Designing a minibinder against osmotically inducible protein C

This site on bacterial osmotically inducible protein C poses a mixed chemical problem. A strand offers backbone hydrogen bonds, while the helices and loops around it set hydrophobic side chains among charged ones. A binder must make up for the water it displaces from each polar group it covers.

Target sequence: MATNPSIVSVETARGKFQQTVRVGKHVFLADEPETFGGTDSGPSPYDLLLAALGSCTSMTMKMYADRKSIPLDGVHIELEHSREHVEDCKSCNNDDNRIDVIDRAITLHGDLTDEQRQRLLEIALKCPVHRTLENRIDIHTVEVRD

Starting binder, 72 residues: DVYAEAERFAAWLRAMGAERAARLLANPRVKRVDADVDITPDGDDVVVTLTITIFFNDGRELRFRTLFRFKN

A model of the two together, with the target as the first chain:
């Protein structure tokens, strides 16, 4: 799956956290839950990260199954992000022994052989968003004036 | 037998996880990779979990847990 660069714009909207997100013709809101002071008018930033990973995983498996004529009837994925404490982290600062953890629970539907199931699950781990997250990411920040 | 199926899958998954850990370690920005597979019951079902933990040279750590449920 090749990278297709696009521009995502995010602009402040109403309330404390609400944002209007635009990509091509698509427009939606991002926000935070009320327990974090938001208005719950859209998914949180981490919800969007997990949605990107989940949809990439499912799309990649579906494309592979179609190409190989594997009888995949459906994919269900549940994702969660957390920051977990680790007791012995040599690379951590002494104050924050926490790491980012992403859980991805995959259920496959279909009359699949063991080999087909194994192949689909291997492909799930290789989806482009997964590969991006498991590599070091360089983030460049500039202020655009005027 | 759902447990026998899960055990066969876990054996395959351990080999696949080790191979993936080795590939991740080839990245010069990666310091260490741990890959672990666990089998846990969940009611009548069995869950096989692959945990890959990546330690980067710049101190960042990332963990992916991928869960595969075998329904009974």
């Amino acid at each position: 799956m090749a990278t297709n660069p696009s521009i995502v714009s995010v602009e402040t909207a109403r309330g404390k956290f609400q944002q209007t997100v635009r990509v091509g013709k698509h427009v939606f809101l991002a926000d935070e839950p009320e327990t974090f002071g938001g208005t719950d008018s859209g998914p949180s930033p981490y919800d969007l990260l997990l949605a990107a990973l989940g949809s990439c995983t499912s799309m990649t498996m579906k494309m592979y199954a179609d190409r190989k004529s594997i009888p995949l009837d459906g994919v269900h994925i549940e994702l969660e992000h957390s920051r977990e404490h680790v007791e012995d982290c040599k690379s951590c600062n002494n104050d924050d022994n926490r790491i980012d953890v992403i859980d991805r629970a995959i259920t496959l539907h279909g009359d699949l052989t063991d080999e087909q199931r194994q192949r689909l699950l291997e492909i799930a781990l290789k989806c482009p968003v997964h590969r991006t997250l498991e590599n070091r990411i360089d983030i460049h920040t500039v202020e655009v004036r005027d | 037998d759902v447990y026998a199926e899960a055990e066969r899958f876990a054996a395959w998954l351990r080999a696949m996880g080790a191979e993936r850990a080795a590939r991740l370690l080839a990245n010069p920005r990666v310091k260490r990779v741990d890959a672990d597979v666990d089998i846990t019951p969940d009611g009548d079902d069995v869950v096989v979990t692959l945990t890959i933990t990546i330690f980067f040279n710049d101190g960042r750590e990332l963990r992916f847990r991928t869960l595969f449920r075998f329904k009974n």

The starting binder pairs its third strand with that target strand and rests its first helix against the target's helical surface. Every structure and every effect on binding described here is predicted by computation, not measured.

Changes are always in the binder, and target residues are marked as such. Each variant is built on and compared with the baseline, the best design so far, and its changes are kept only if it improves on that design.

1. What does R8E/F64E do, placing glutamates in the first helix and third strand? Prediction: The modelled interaction gets much weaker. Phe64 lies against the target's Ile102, His130, Leu133 and Glu134, whereas Arg8 only grazes target Asp114. The variant has no reliable bound arrangement. A charge in the partly hydrophobic surroundings of position 64 is the likelier cause, though the changes are not separated.

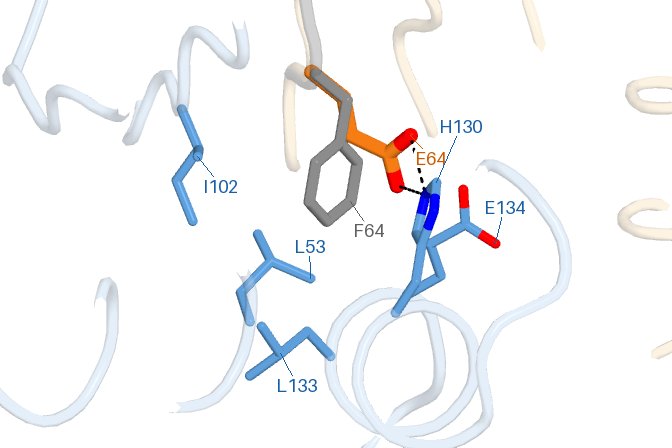
F64E beside target Leu53, Ile102, His130, Leu133 and Glu134, with the old side chain gray, the new one orange and target residues blue. In every panel, a dashed line is a polar contact in that particular model; the description keeps to bonds found in a majority of the models.

2. How does the third strand respond to R63T/L67I? Prediction: The pair is disfavored by the calculation. Arg63 forms a salt bridge with target Glu84 and lies across target Ile99 and Val101, while Leu67 touches target Ala105. Threonine probably lacks the reach to replace arginine, but the variant cannot be placed well enough to check.

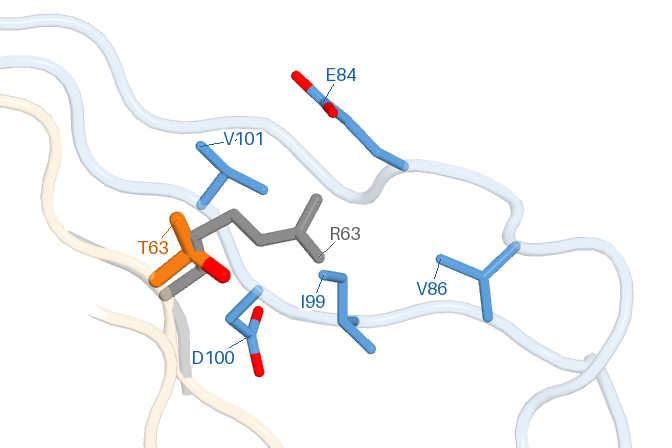
R63T with target Glu84, Ile99, Asp100 and Val101.

3. What follows from D58N/F64G, in a loop and the third strand? Prediction: This variant is expected to be a weaker binder. Asp58 has no lasting contact with the target, so suspicion falls on glycine, which removes the ring beside target Ile102 and Leu133 and may loosen the strand. No dependable complex emerges.

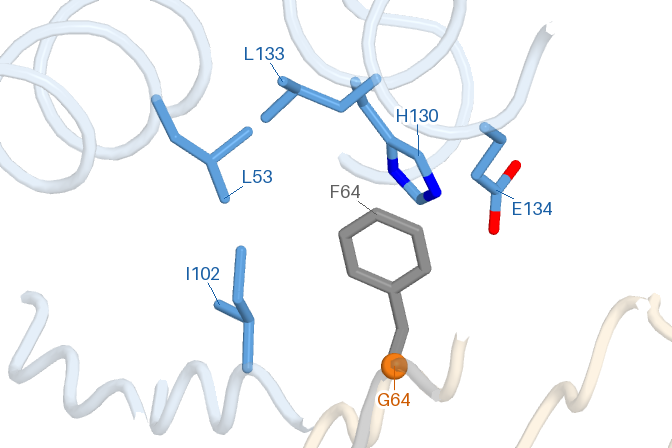
F64G with target Ile102, His130, Leu133 and Glu134.

4. What is the effect of F56L/R69V, in the second and third strands? Prediction: These changes are predicted to weaken binding. Phe56 rests against target Asn135, and Arg69 only brushes target Ile106. Losing the broad aromatic face may matter more, although the variant's position is too uncertain to assign the cost.

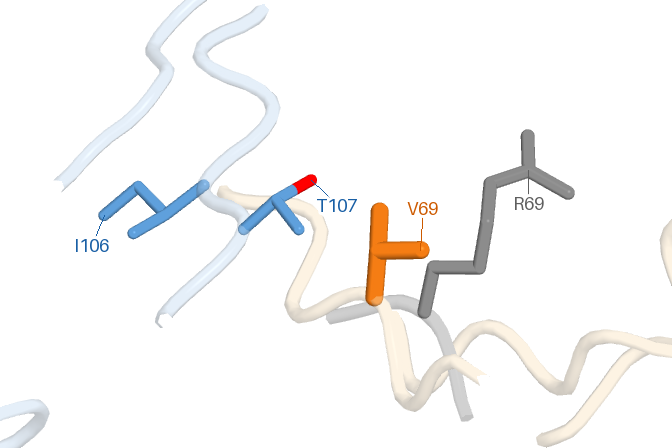
R69V near target Ile106 and Thr107.

5. How does T53R/R63S fare, adding an arginine to the second strand and removing one from the third? Prediction: The modelled interaction gets weaker. Thr53 makes no regular contact, while serine at 63 is probably too short to reach target Glu84 or cover target Ile99 and Val101. The model settles on no clear complex that could show what the new arginine does.

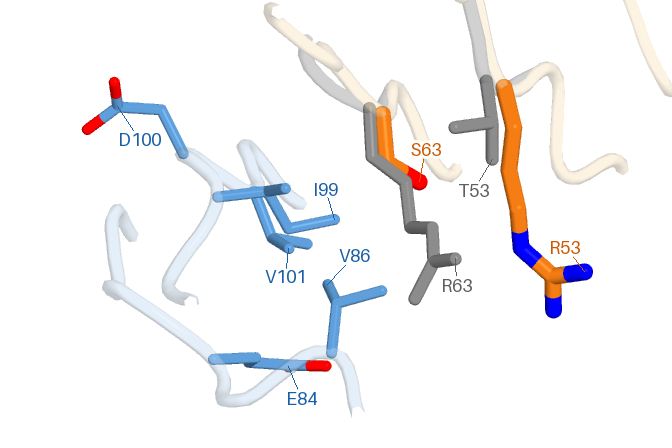
R63S and T53R with target Glu84, Val86, Ile99 and Val101.

6. What does F64N do alone? Prediction: It is disfavored by the calculation. A small polar amide replaces the ring that meets target Ile102, His130 and Leu133, and the binder no longer docks convincingly. This isolates position 64 and, in agreement with the glutamate and glycine variants, suggests a need for hydrophobic bulk.

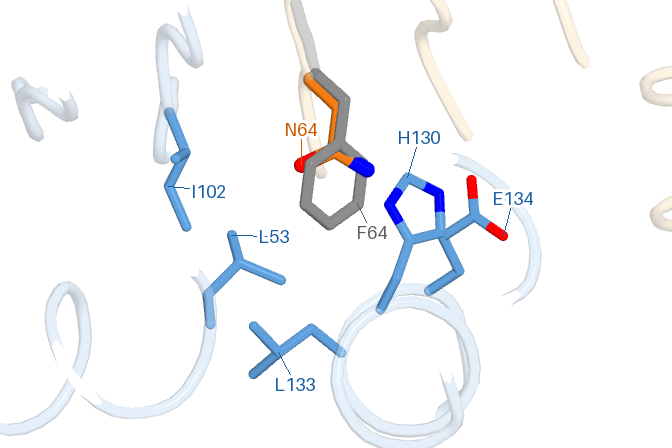
F64N among target Leu53, Ile102, His130 and Leu133.

7. What happens with R65V, midway along the third strand? Prediction: A weaker binder is expected. Arg65 forms salt bridges with target Glu84 and Asp103 while its backbone pairs with target Ile102 and Arg104. Valine generally suits strands but cannot complement these acids, which may explain why no well-defined complex is found.

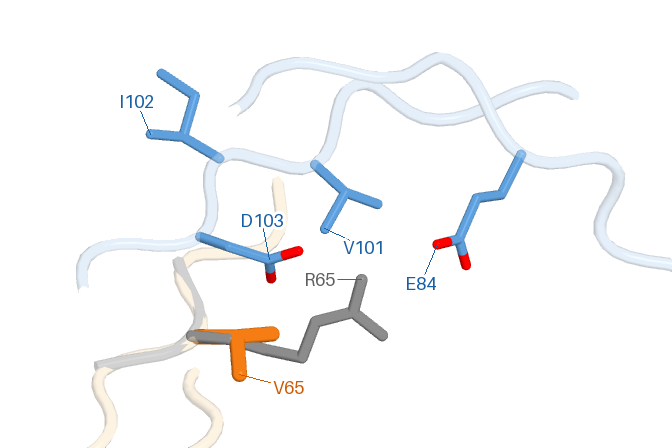
R65V with target Glu84, Val101, Ile102 and Asp103.

8. What comes of F56K/R60I, which shifts a positive charge between strands? Prediction: The calculation disfavors it. In the baseline, Phe56 leans on target Asn135 and Arg60 hydrogen-bonds to that residue's backbone. Lysine has no ring and isoleucine no side-chain donor, so either loss could contribute. The variant's own contacts are unresolved.

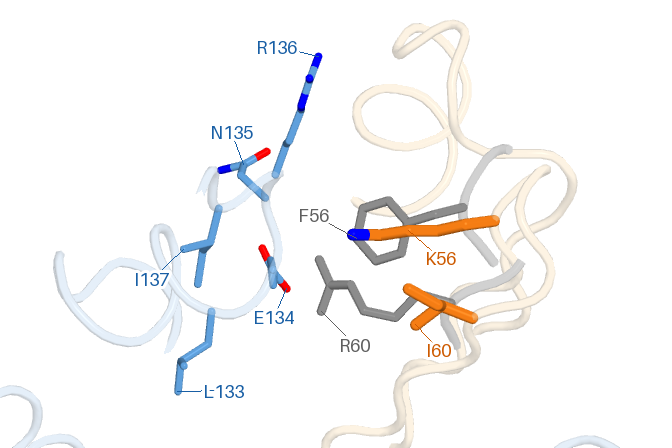
F56K and R60I with target Leu133, Glu134, Asn135 and Arg136.

9. How does L24H/I54V, in the first helix and second strand, compare? Prediction: Binding is predicted to weaken. Leu24 and Ile54 both sit against target Glu134. A more polar histidine and a shorter valine may cover it less well or disturb the binder's own packing, but there is no trustworthy placement to decide between these readings.

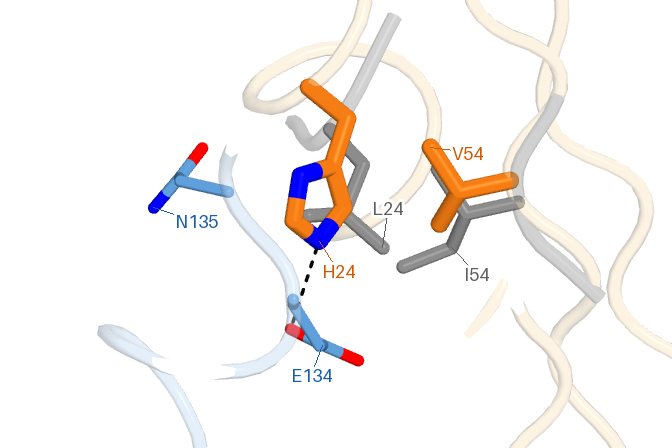
L24H and I54V beside target Glu134 and Asn135.

10. What do the tryptophans of L50W/F56W do in the second strand? Prediction: The modelled interaction is essentially unchanged. Trp50 presses on target Leu125, which leucine hardly reaches, and Trp56 spans target Glu134 and Asn135. Elsewhere Glu5 gains a salt bridge with target Arg117, while Asn27 loses its hydrogen bond to target Asn135. Gains and losses may cancel, and the starting design remains the baseline.

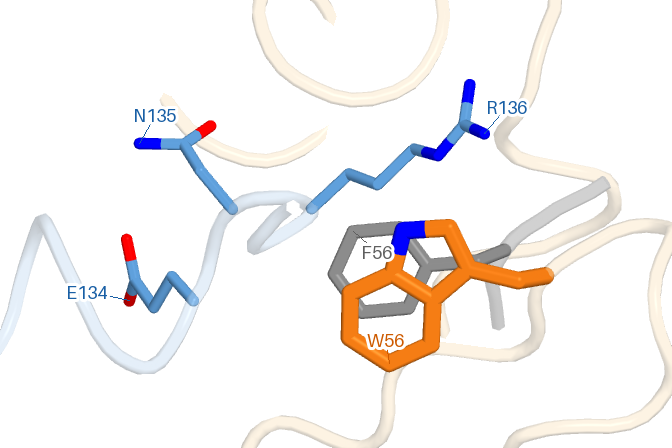
F56W with target Glu134, Asn135 and Arg136.

11. How does the third strand respond to R63M/L67I? Prediction: The pair is favored by the calculation and enters the baseline. Met63 gives up the salt bridge with target Glu84 but keeps the backbone pairing and the contact with target Ile99 and Val101. Ile67 touches target Asp103 as well as Ala105. Variant 2 differs only in having threonine at 63, so a long side chain appears to suit that position. Neither change is isolated as the source of the gain.

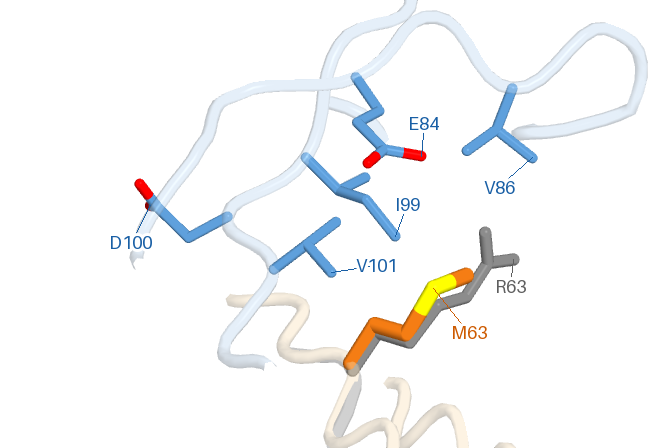
R63M with target Glu84, Ile99, Asp100 and Val101.

12. What does E61Y do near the start of the third strand? Prediction: It is predicted to weaken binding greatly. Glu61 fits against target Cys92 and Ile99 and hydrogen-bonds to the cysteine's backbone. With tyrosine, the binder finds no credible seat, perhaps because a rigid ring crowds the target's loop.

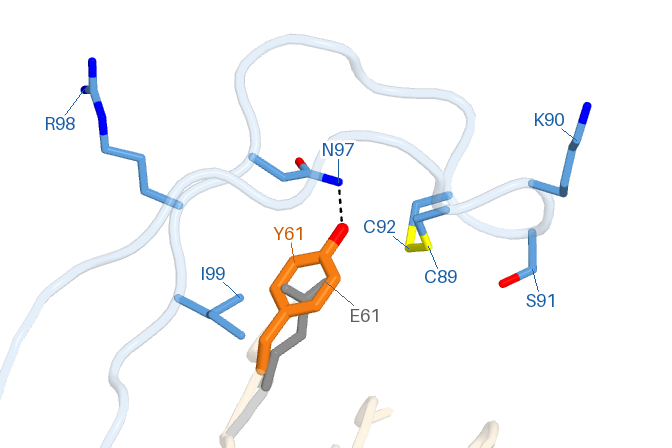
E61Y with target Cys89, Ser91, Cys92 and Ile99.

13. What does E61G do at the same position? Prediction: The modelled interaction gets much stronger, and Gly61 joins the baseline. The glutamate's contacts vanish, but backbone hydrogen bonds appear between Gly61 and target Asp100, and between Gly59 and target Asn93. Arg29 also gains a salt bridge with target Asp138. Removing the side chain plausibly lets the backbones approach, which fits the tyrosine result.

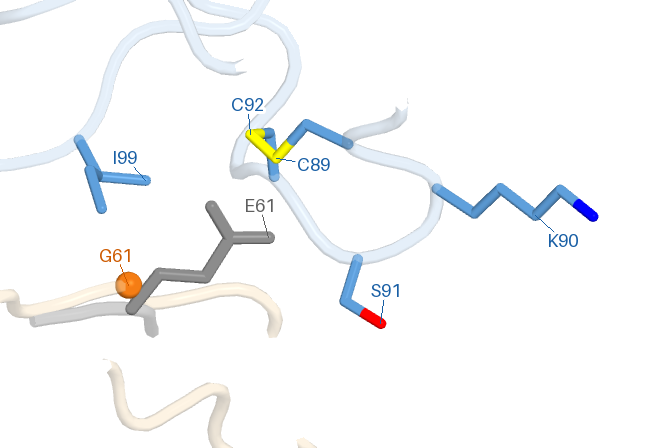
E61G with target Cys89, Ser91, Cys92 and Ile99.

14. What is the effect of D34E, in the first strand? Prediction: Computed binding stays about level, and the change is not kept. Neither aspartate nor glutamate engages the target consistently here, so a longer side chain with the same charge presumably has little to act on.

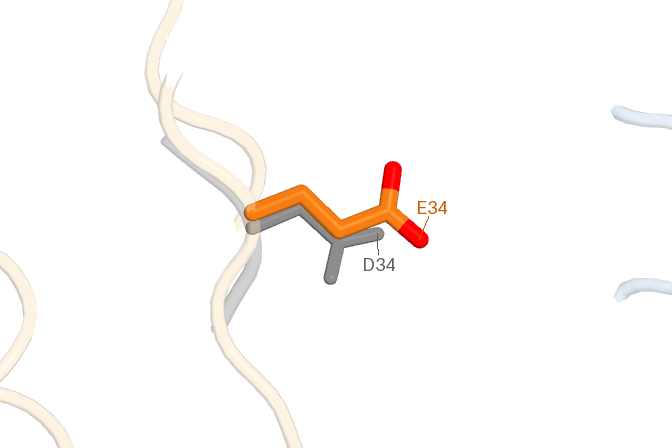
D34E, with no target residue near enough to be drawn.

15. How does R20Y/F56R fare, in the first helix and second strand? Prediction: The variant is expected to be a weaker binder. Arg20 lies along target Leu125, bonds to its backbone and forms a salt bridge with target Glu134. Tyr20 instead hydrogen-bonds to target His130 and Glu134, while Arg56 trades ring packing for a bond to the backbone of target Glu134. The new bonds apparently do not repay the lost packing and charge pairing.

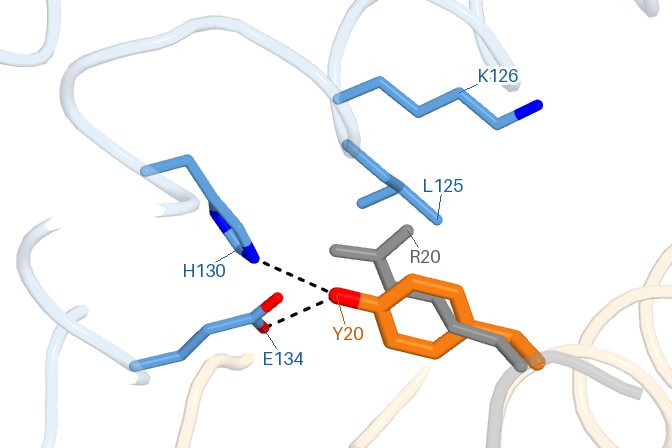
R20Y with target Leu125, Lys126, His130 and Glu134.

16. What follows from F56Y/M63R, which adds a hydroxyl at 56 and returns arginine to 63? Prediction: The pair is predicted to strengthen binding, and both changes are carried forward. Tyr56 still rests on target Glu134 and now hydrogen-bonds to its backbone. Arg63 recovers the salt bridge with target Glu84 while covering target Ile99 and Val101. Each combines packing with a polar bond, so either or both may supply the gain.

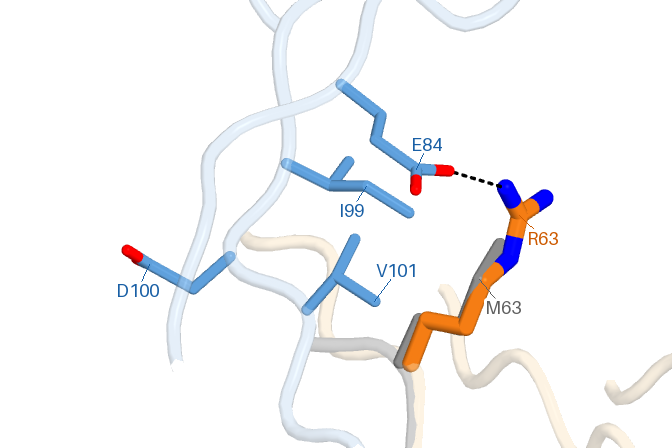
M63R with target Glu84, Ile99, Asp100 and Val101.

17. What do the tryptophans of L50W/R65W do in the second and third strands? Prediction: They are strongly disfavored by the calculation. Trp50 again reaches target Leu125. Trp65 preserves the backbone pairing but forfeits the salt bridges with target Glu84 and Asp103, and Arg63 loses its own bridge too. Given variants 7 and 10, the missing charge at 65 is the more probable cause.

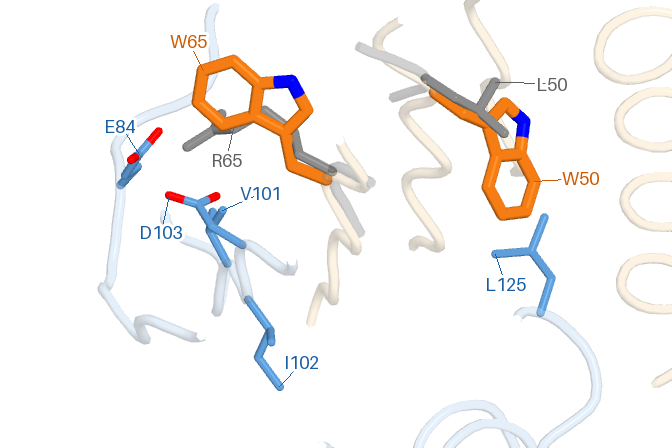
R65W and L50W with target Glu84, Ile102, Asp103 and Leu125.

18. What comes of G61A/I67F, which enlarges two third-strand residues? Prediction: The modelled interaction gets weaker. Gly61 only skims target Ile99 and Asp100 in this baseline, whereas Ala61 presses on that isoleucine. Phe67 keeps the contacts of Ile67, and Phe64 shifts from target Leu133 toward target Glu134. Crowding is possible, but the contacts do not clearly explain the result.

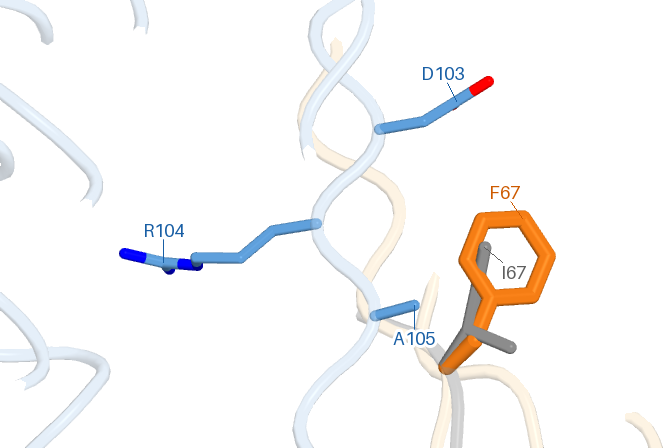
I67F with target Asp103, Arg104 and Ala105.

19. How does I54K/L62K compare, with lysines in the second and third strands? Prediction: A much weaker binder is expected. Ile54 and Leu62 lie against target Glu134 and Asp100, respectively. The lysines form no salt bridges with these acids, bonding instead to the backbone of target Glu134 and Leu133. Tyr56 loses its hydrogen bond, as does Arg20 with target His130. Partly burying unpaired charges probably costs more than the new bonds return.

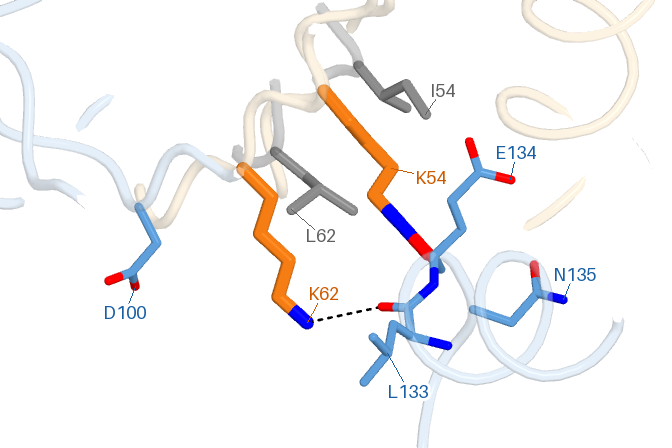
L62K and I54K with target Asp100, Leu133, Glu134 and Asn135.

The best design overall is variant 16, which differs from the start by F56Y/E61G/L67I. It is expected to be a much stronger binder than the start, and its interface is modelled with confidence.

Final sequence: DVYAEAERFAAWLRAMGAERAARLLANPRVKRVDADVDITPDGDDVVVTLTITIFYNDGRGLRFRTIFRFKN

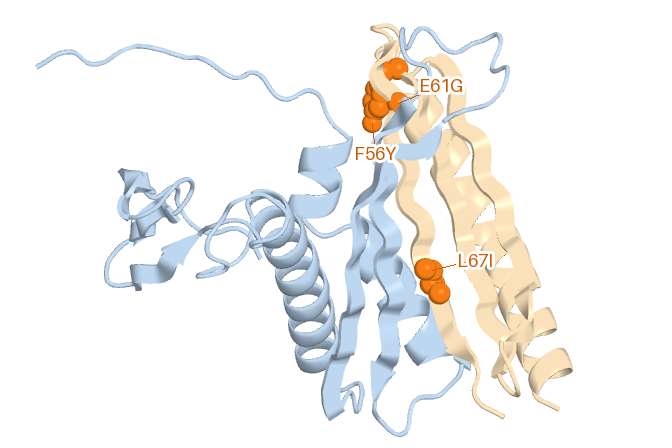
The final complex, with the target pale blue, the binder pale orange and side chains that differ from the start as orange spheres.

The predictions favor a binder whose third strand pairs with the target from Asp100 to Ile106, through the backbone of positions 63, 65 and 67. Along it they favor hydrophobic bulk at 64, as in phenylalanine, and arginine at 65 facing target Glu84 and Asp103. Position 63 suits a long side chain over target Ile99 and Val101, with arginine also reaching target Glu84. Glycine is the preferred residue tried at 61, beside the target's loop. Isoleucine at 67 and tyrosine at 56 belong to favored pairs, though neither is tested alone.

Around the strand, the favored design keeps Phe9, Trp12, Met16 and Phe68 against the target helix bearing Leu121 and Leu125, Arg20 paired with target Glu134, and nonpolar residues at 54 and 62. The calculations argue against small or polar residues at 64, loss of the charge at 65 and bulk at 61. On the less direct evidence of paired changes, they also discourage short side chains at 63, nonaromatic residues at 56, and lysines at 54 and 62, even with target acids nearby.